# Designing an antibody against a macrophage migration inhibitory factor homolog

Let's begin with a lysine. It sits at the end of a target helix, a positive charge beside a stretch of alanines and isoleucine. The target is a macrophage migration inhibitory factor homolog from Pentapetalae, and our binder is an antibody Fv.

Target: MPCLNISTNVNLDAVDISSLHSDATAAVAALLRRPEAHVMVVLKGSVSITFGGSADPAAHAELMSVGGFSPDVNQRLSAAIAAILEAKLSVPKHRFILKFYDVKGSDCGWNGSTC

Starting design: VH: EVQLVESGGGLVQPGRSLKLSCLASGSTSGIIDMKWIRQAPGKGLEWVASIFLIIDITYYADTVKGRFTISRDNARNTLYLQMTSLRSEDTALYYCAAEGIGPGRPSSEFWGPGTVVTVSS VL: EIVLTQSPTTMAASPGEKVTLNCLASSSINYITWYQQKSGASPKLWIYGTSKRASGVPNRFSGSGSGTSYSLAISSMEAEDVATYYCLHIGFERLMTFGAGTKLELK

This is the structural model for those sequences.
């Protein structure tokens, strides 16, 4: 069950939230080879962020998955998610940081059990 | 701004093939999604196929799956719809639509004027 | 699979009248999109995120709803509002599901 958690200082009031969730879900599902129904996307807007001392548009994300990561997959995930946030939130790619969390199934809880 | 112009429609017999094109011009570098949507005469809108350009993954409506192929030539800024095993139910005006970076928020959406496909004996 | 049922199928309104167009989803959804299509023209994005007006959409248009019940309202009908209005849901695998449309005419 992949989970992408995105925090941004961009105000989301005028953003097409449904479209952003759909794009992020599609990218994560396709690149990790998981059904879209198994992808969680958490989106938090108007979070206080500075990067290099600037409050210009920025984002921080964490992608957790039980396996599926590799150097090549992670490069594609980073590129895809950055492009989505640039298109939808006007966050420049150089102001976006993504961290990958490859977890054991025993360290991931879902549906009252572990993965 | 992006302009989309479809072409390649025409009259064809059932069982035959036809390839539609959609030429994108203007500020095309920000396009992230393209799709075909059709409208039968006097009827509503029906989604046909999409390509999510960020990851080059294609999606199809069940009614066309296995018969239609969406593709894009990035060098020519052209979207295609290859249609095979055409049926009378495929008769429609076929629109090309795109989503991408444009003026304002959310991401801008662009539509062509459509190209007519008629499948008739 | 989501089915969107729009009502009424056709509606006529006089200038200045309030208009309400309905979209009923077969199961709960989070957001709806509305398109306007004038005769002989391509569809235009009209309302996104249930209630946000697209660029250039007059203030007399508003969208609302939650769960299974959504609506598009025009506070005061104008002649230029004559069009067919479609609601849209986007599901998994980029599945776009349109309602059958409501044709709005001038009385």
């Amino acid at each position: 069950m992949p989970c992408l958690n995105i925090s941004t200082n961009v105000n989301l009031d005028a953003v097409d939230i449904s479209s952003l969730h759909s794009d992020a879900t599609a990218a994560v599902a396709a690149l990790l080879r998981r059904p879209e129904a198994h992808v969680m996307v958490v989106l938090k807007g108007s979070v206080s962020i500075t990067f290099g001392g600037s409050a210009d548009p920025a984002a921080h994300a964490e992608l957790m998955s039980v396996g599926g990561f590799s150097p090549d997959v992670n490069q594609r995930l980073s590129a895809a998610i950055a492009a989505i946030l640039e298109a939808k939130l006007s966050v420049p790619k150089h102001r976006f940081i993504l961290k990958f969390y490859d977890v054991k199934g025993s360290d991931c809880g879902w549906n009252g059990s572990t993965c | 701004e992006v302009q989309l112009v479809e072409s390649g429609g025409g009259l064809v017999q059932p069982g035959r093939s036809l390839k539609l094109s959609c030429l994108a011009s203007g500020s095309t570098s920000g396009i992230i999604d393209m799709k075909w949507i059709r409208q039968a005469p006097g009827k509503g809108l029906e989604w046909v196929a999409s390509i999510f350009l960020i990851i080059d993954i294609t999606y199809y409506a069940d009614t066309v799956k296995g018969r239609f192929t969406i593709s894009r030539d990035n060098a020519r800024n052209t979207l295609y719809l290859q249609m095979t095993s055409l049926r009378s139910e495929d008769t429609a005006l076929y629109y090309c639509a795109a989503e991408g970076i444009g003026p304002g928020r959310p991401s801008s959406e662009f539509w062509g004027p459509g190209t007519v496909v008629t499948v008739s004996s | 699979e989501i089915v969107l049922t729009q009502s009424p199928t056709t509606m006529a309104a006089s200038p200045g009248e309030k208009v309400t167009l309905n979209c009923l989803a077969s199961s709960s959804i989070n957001y709806i999109t509305w398109y306007q299509q004038k005769s002989g023209a391509s569809p235009k994005l009209w309302i996104y995120g249930t209630s946000k007006r697209a660029s250039g959409v007059p203030n007399r248009f508003s969208g609302s709803g939650s769960g299974t019940s959504y609506s598009l309202a025009i506070s005061s009908m104008e002649a230029e509002d004559v069009a067919t209005y479609y609601c849209l849901h986007i599901g998994f695998e980029r599945l776009m599901t349109f309602g059958a449309g409501t044709k709005l005419e001038l009385k």

All structures and binding effects here are predicted by computer, and none is measured. HC and LC mark heavy- and light-chain residues, and unmarked residues are the target's. Numbering runs sequentially along each chain, without an antibody scheme.

At the outset, CDR-H2 lies against the helices carrying A26 and I84, HC E99 pairs with our lysine, K88, and LC R94 pairs with D23. Each variant is made from, and compared with, the best so far, which we call the working design.

1. We first combine HC Y59I in CDR-H2 with HC S107Q in CDR-H3. The tyrosine grazes A26 and E36, and the serine hydrogen-bonds to the A87 backbone. The predicted loss is large. No reliable pose emerges, so we cannot read new contacts or blame either change alone.

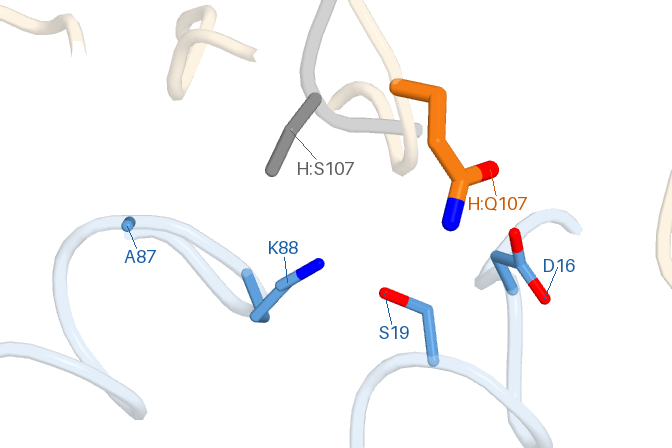
HC S107Q is laid onto the earlier pose near D16, S19, A87 and K88, with the old side chain gray, the new one orange and target residues blue. Only one of the repeated predictions is pictured each time, with dashes for its possible hydrogen bonds; the text follows the consensus of the predictions, so the two can differ.

2. Next, HC Y59S replaces the same tyrosine, while HC I101L alters a CDR-H3 residue resting on A87. The modelled interaction gets much weaker. Leucine still meets A87, but serine finds no stable partner, the pose shifts, and HC I55 leaves L31. That displacement may explain the loss.

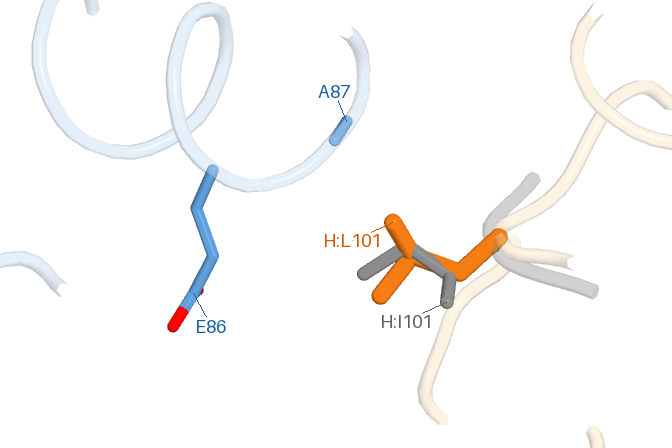
HC I101L is shown with target E86 and A87.

3. Now HC Y59T accompanies LC E93A in CDR-L3, where the glutamate's backbone hydrogen-bonds to E36. The predicted effect is negative. Alanine keeps that bond, threonine makes no lasting contact, and new contacts elsewhere fail to compensate. Either lost side chain could matter.

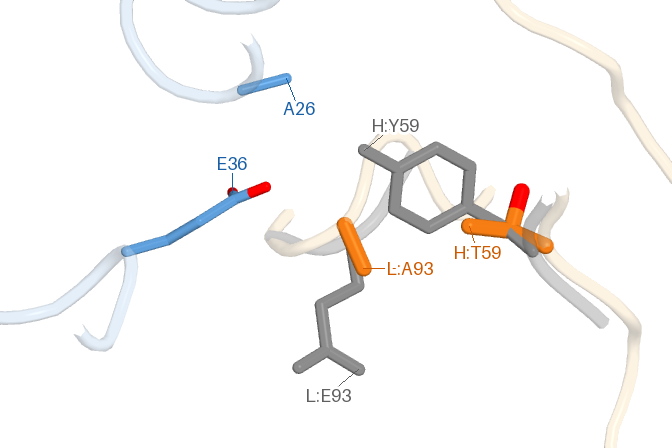
LC E93A and HC Y59T are shown with target A26 and E36.

4. Consider HC Y59W with HC E99Y. This CDR-H3 glutamate forms a salt bridge with K88 but lies near the similarly charged D23. We get a predicted loss. Tryptophan packs against A26, which HC F52 loses, and tyrosine leans on K88. Perhaps the new packing repays less than the pair disturbs.

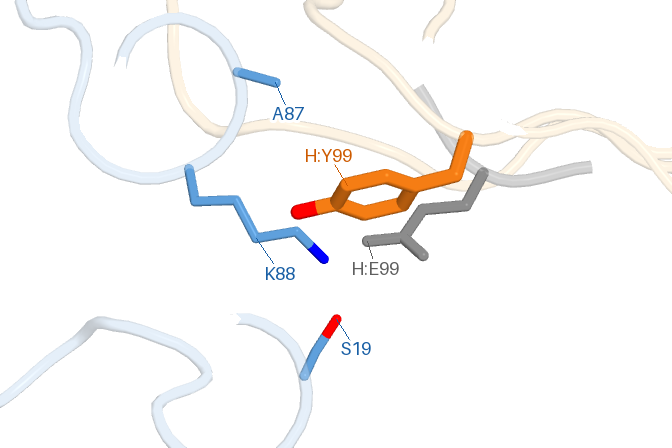
HC E99Y is shown with target S19, A87 and K88.

5. HC G102A adds a methyl group at a CDR-H3 position with no persistent target contact. The modelled interaction weakens. Alanine finds no partner either, and HC I32 in CDR-H1 loses A87. Glycine may permit a loop shape that supports nearby packing.

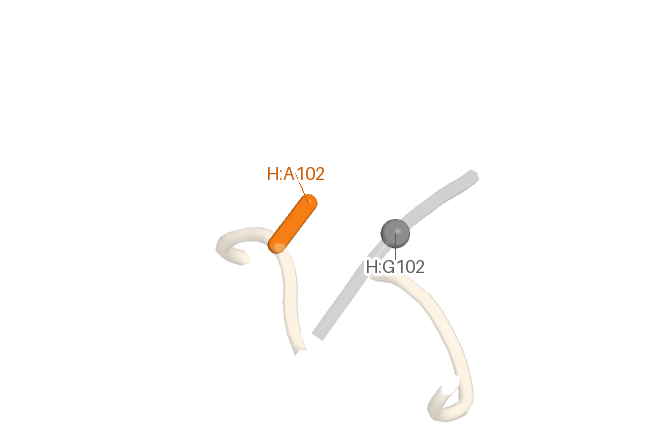
HC G102A is shown with no target residue near enough to draw.

6. HC S107G removes the hydroxyl from the serine bonded to the A87 backbone. The result is a predicted loss. Glycine makes no stable contact, suggesting that the hydrogen bond helps anchor the loop, though added flexibility could also cost something.

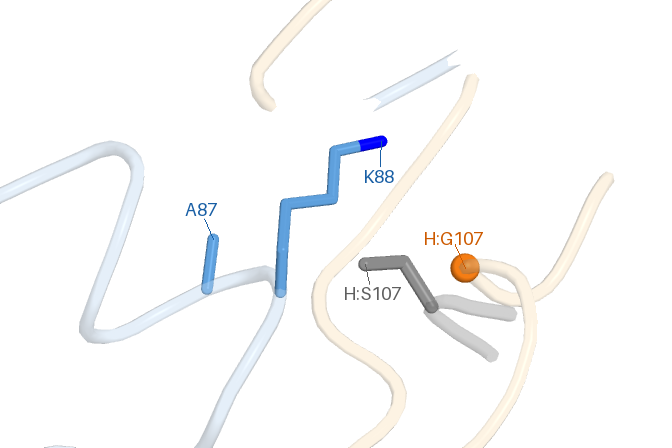
HC S107G is shown with target A87 and K88.

7. What about HC F52S? This CDR-H2 phenylalanine lies against D23, A26 and I84. The predicted effect is strongly negative. Serine holds none of those contacts, so the ring probably matters as a broad surface spanning both helices. Our working design is still the starting one.

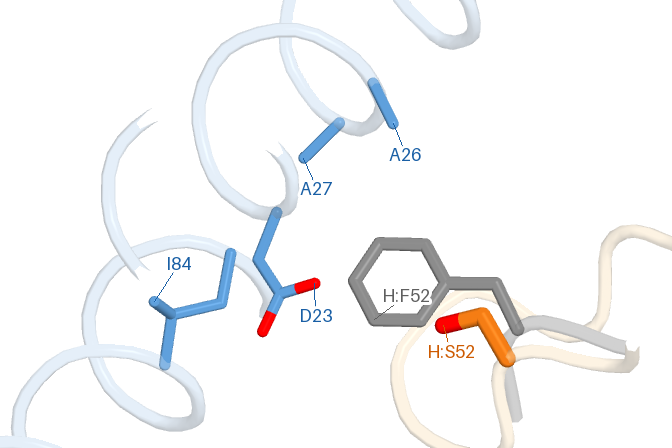
HC F52S is shown with target D23, A26, A27 and I84.

8. We pair HC P106R in CDR-H3 with LC I90L in CDR-L3. The proline rests on D16, and the isoleucine brushes S22. This brings a predicted gain, and both changes enter the working design. Arginine only grazes A14, and leucine S18 and S22, but HC R105 now packs against V10 and V15, and HC I57 against A30. The benefit may be indirect, through repositioned neighbours, and neither change can claim it alone.

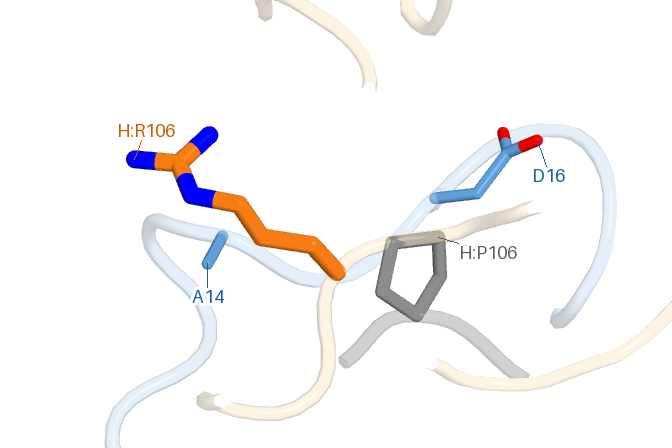
HC P106R is shown with target A14 and D16.

9. HC I55L moves a branch on a CDR-H2 side chain that currently only skims A26, A27, A30, L31 and A80. The modelled interaction gets stronger, and we keep the change. Leucine settles against A27 and L31, while in CDR-H1, HC I32 reaches I84 and HC D33 pairs with K88, albeit near D23. Leucine's shape seems to suit this nonpolar patch better.

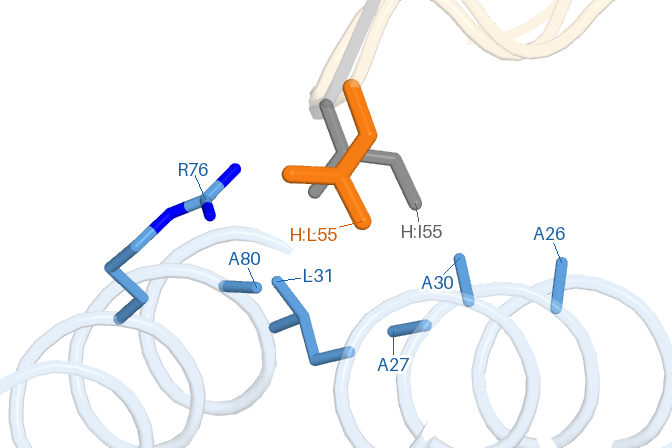
HC I55L is shown with target A26, A27, A30, L31, R76 and A80.

10. Now take HC R105L with LC R94K. The first arginine lies against V10, V15 and L89 and hydrogen-bonds to the L89 backbone. The second bonds to S22 and forms a salt bridge with D23. A large predicted loss follows. With no trustworthy pose, we have no contacts to explain it.

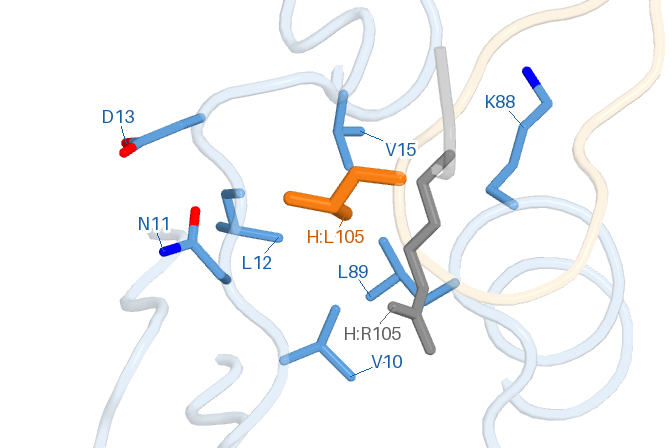
HC R105L is laid onto the earlier pose near target V10, V15, K88 and L89.

11. HC I101A trims an isoleucine that now rests on K88. The predicted effect is about neutral, so the working design stays. Alanine just brushes A87, which suggests that bulk here contributes little.

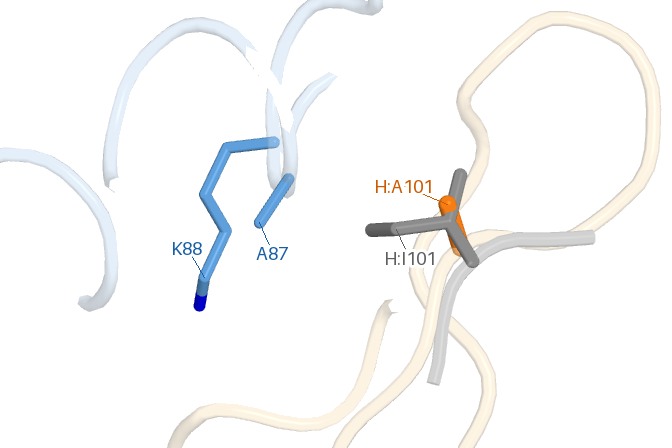
HC I101A is shown with target A87 and K88.

12. LC Y48W, in the framework, comes with LC E93W. The tyrosine packs against A14 and D16 and hydrogen-bonds to the A14 backbone, while the glutamate contacts E36. The modelled interaction becomes far weaker. LC W48 covers A14, V15 and D16 without that hydrogen bond, and LC W93 keeps E36 and adds P35. The missing bond may contribute, as may the loss of the salt bridge between HC D33 and K88.

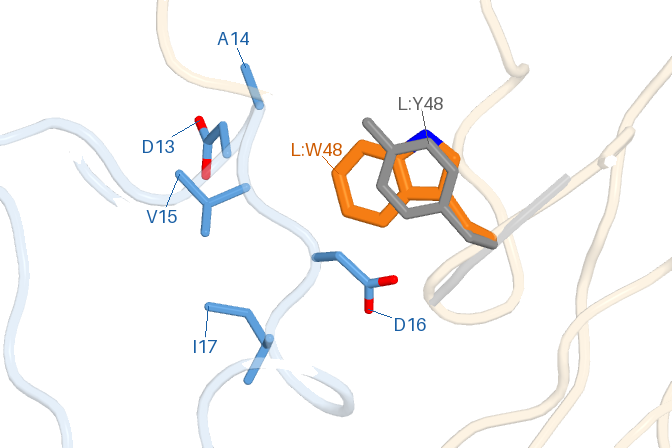
LC Y48W is shown with target D13 through I17.

13. Here is HC R105L alone, replacing the arginine that touches V10, V15 and L89. The prediction is essentially unchanged, and arginine stays. Leucine retains packing against V15 and L89, apparently enough without the backbone bond. So this change alone does not account for variant 10.

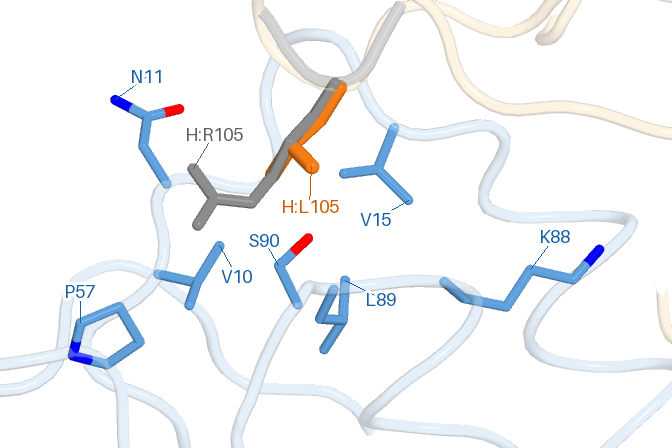
HC R105L is shown with target V10, V15, K88 and L89.

14. We combine HC I57L, whose CDR-H2 isoleucine covers A26 and A30, with LC R94K, whose arginine engages S22 and D23. The predicted effect is positive, and both changes are carried forward. Leucine covers the same alanines, and lysine keeps the hydrogen bond and salt bridge. LC L90 gains packing against S22, although HC F52 loses A27 and HC Y59 loses a bond to E36. A subtly better fit is plausible, but the contacts do not explain why LC R94K fares so differently alongside HC R105L.

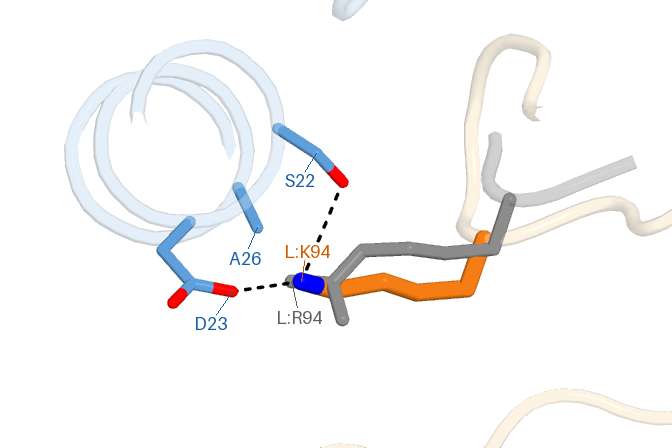
LC R94K is shown with target S22, D23 and A26.

15. HC E99K reverses the charge of a residue that bonds to S19 and pairs with K88, yet sits near the acidic D16 and D23. The modelled interaction holds about level, and glutamate stays. Lysine packs against D16 and S19 and forms a salt bridge with D16, probably trading one charge partner for another.

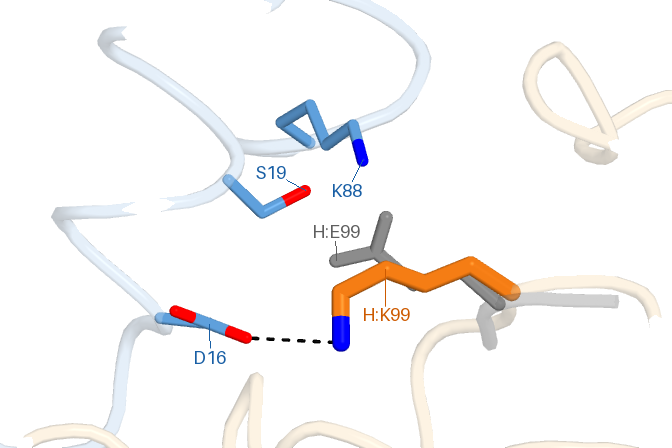
HC E99K is shown with target D16, S19 and K88.

The best design overall is variant 14, carrying HC I55L, HC I57L, HC P106R, LC I90L and LC R94K. It shows a large predicted gain over the start, with a confidently modelled interface.

Final design: VH: EVQLVESGGGLVQPGRSLKLSCLASGSTSGIIDMKWIRQAPGKGLEWVASIFLILDLTYYADTVKGRFTISRDNARNTLYLQMTSLRSEDTALYYCAAEGIGPGRRSSEFWGPGTVVTVSS VL: EIVLTQSPTTMAASPGEKVTLNCLASSSINYITWYQQKSGASPKLWIYGTSKRASGVPNRFSGSGSGTSYSLAISSMEAEDVATYYCLHLGFEKLMTFGAGTKLELK

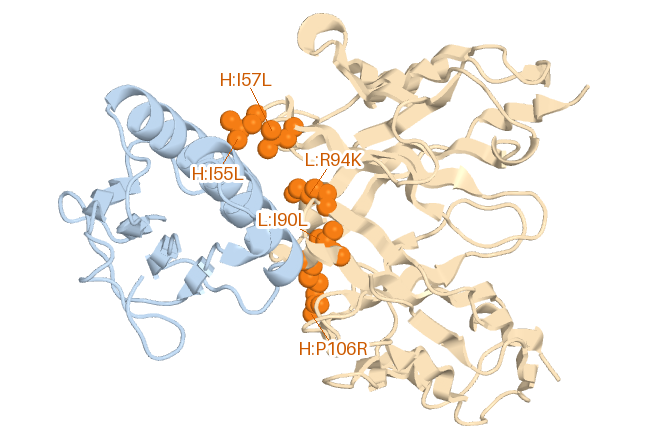
The final complex is shown with the target pale blue, the binder pale orange and side chains that differ from the start as orange spheres.

So what does this target want? On its alanine-rich helices, the predictions favor an aromatic ring at HC 52 and leucine at HC 55, with nonpolar support from HC I32, HC I54 and HC L57. Around that patch they favor complementary charges, with HC D33 and HC E99 facing K88 and a positive side chain at LC 94 facing D23. They also favor keeping HC G102, HC S107 and probably the hydrogen-bonding LC Y48, and they support HC R106 and LC L90 as a pair.

The models tolerate lysine at HC 99, alanine at HC 101 or leucine at HC 105. They argue against shrinking HC F52, placing tryptophans at both LC 48 and LC 93, or combining HC R105L with LC R94K. Replacing HC Y59 also looks risky, though it is never changed alone.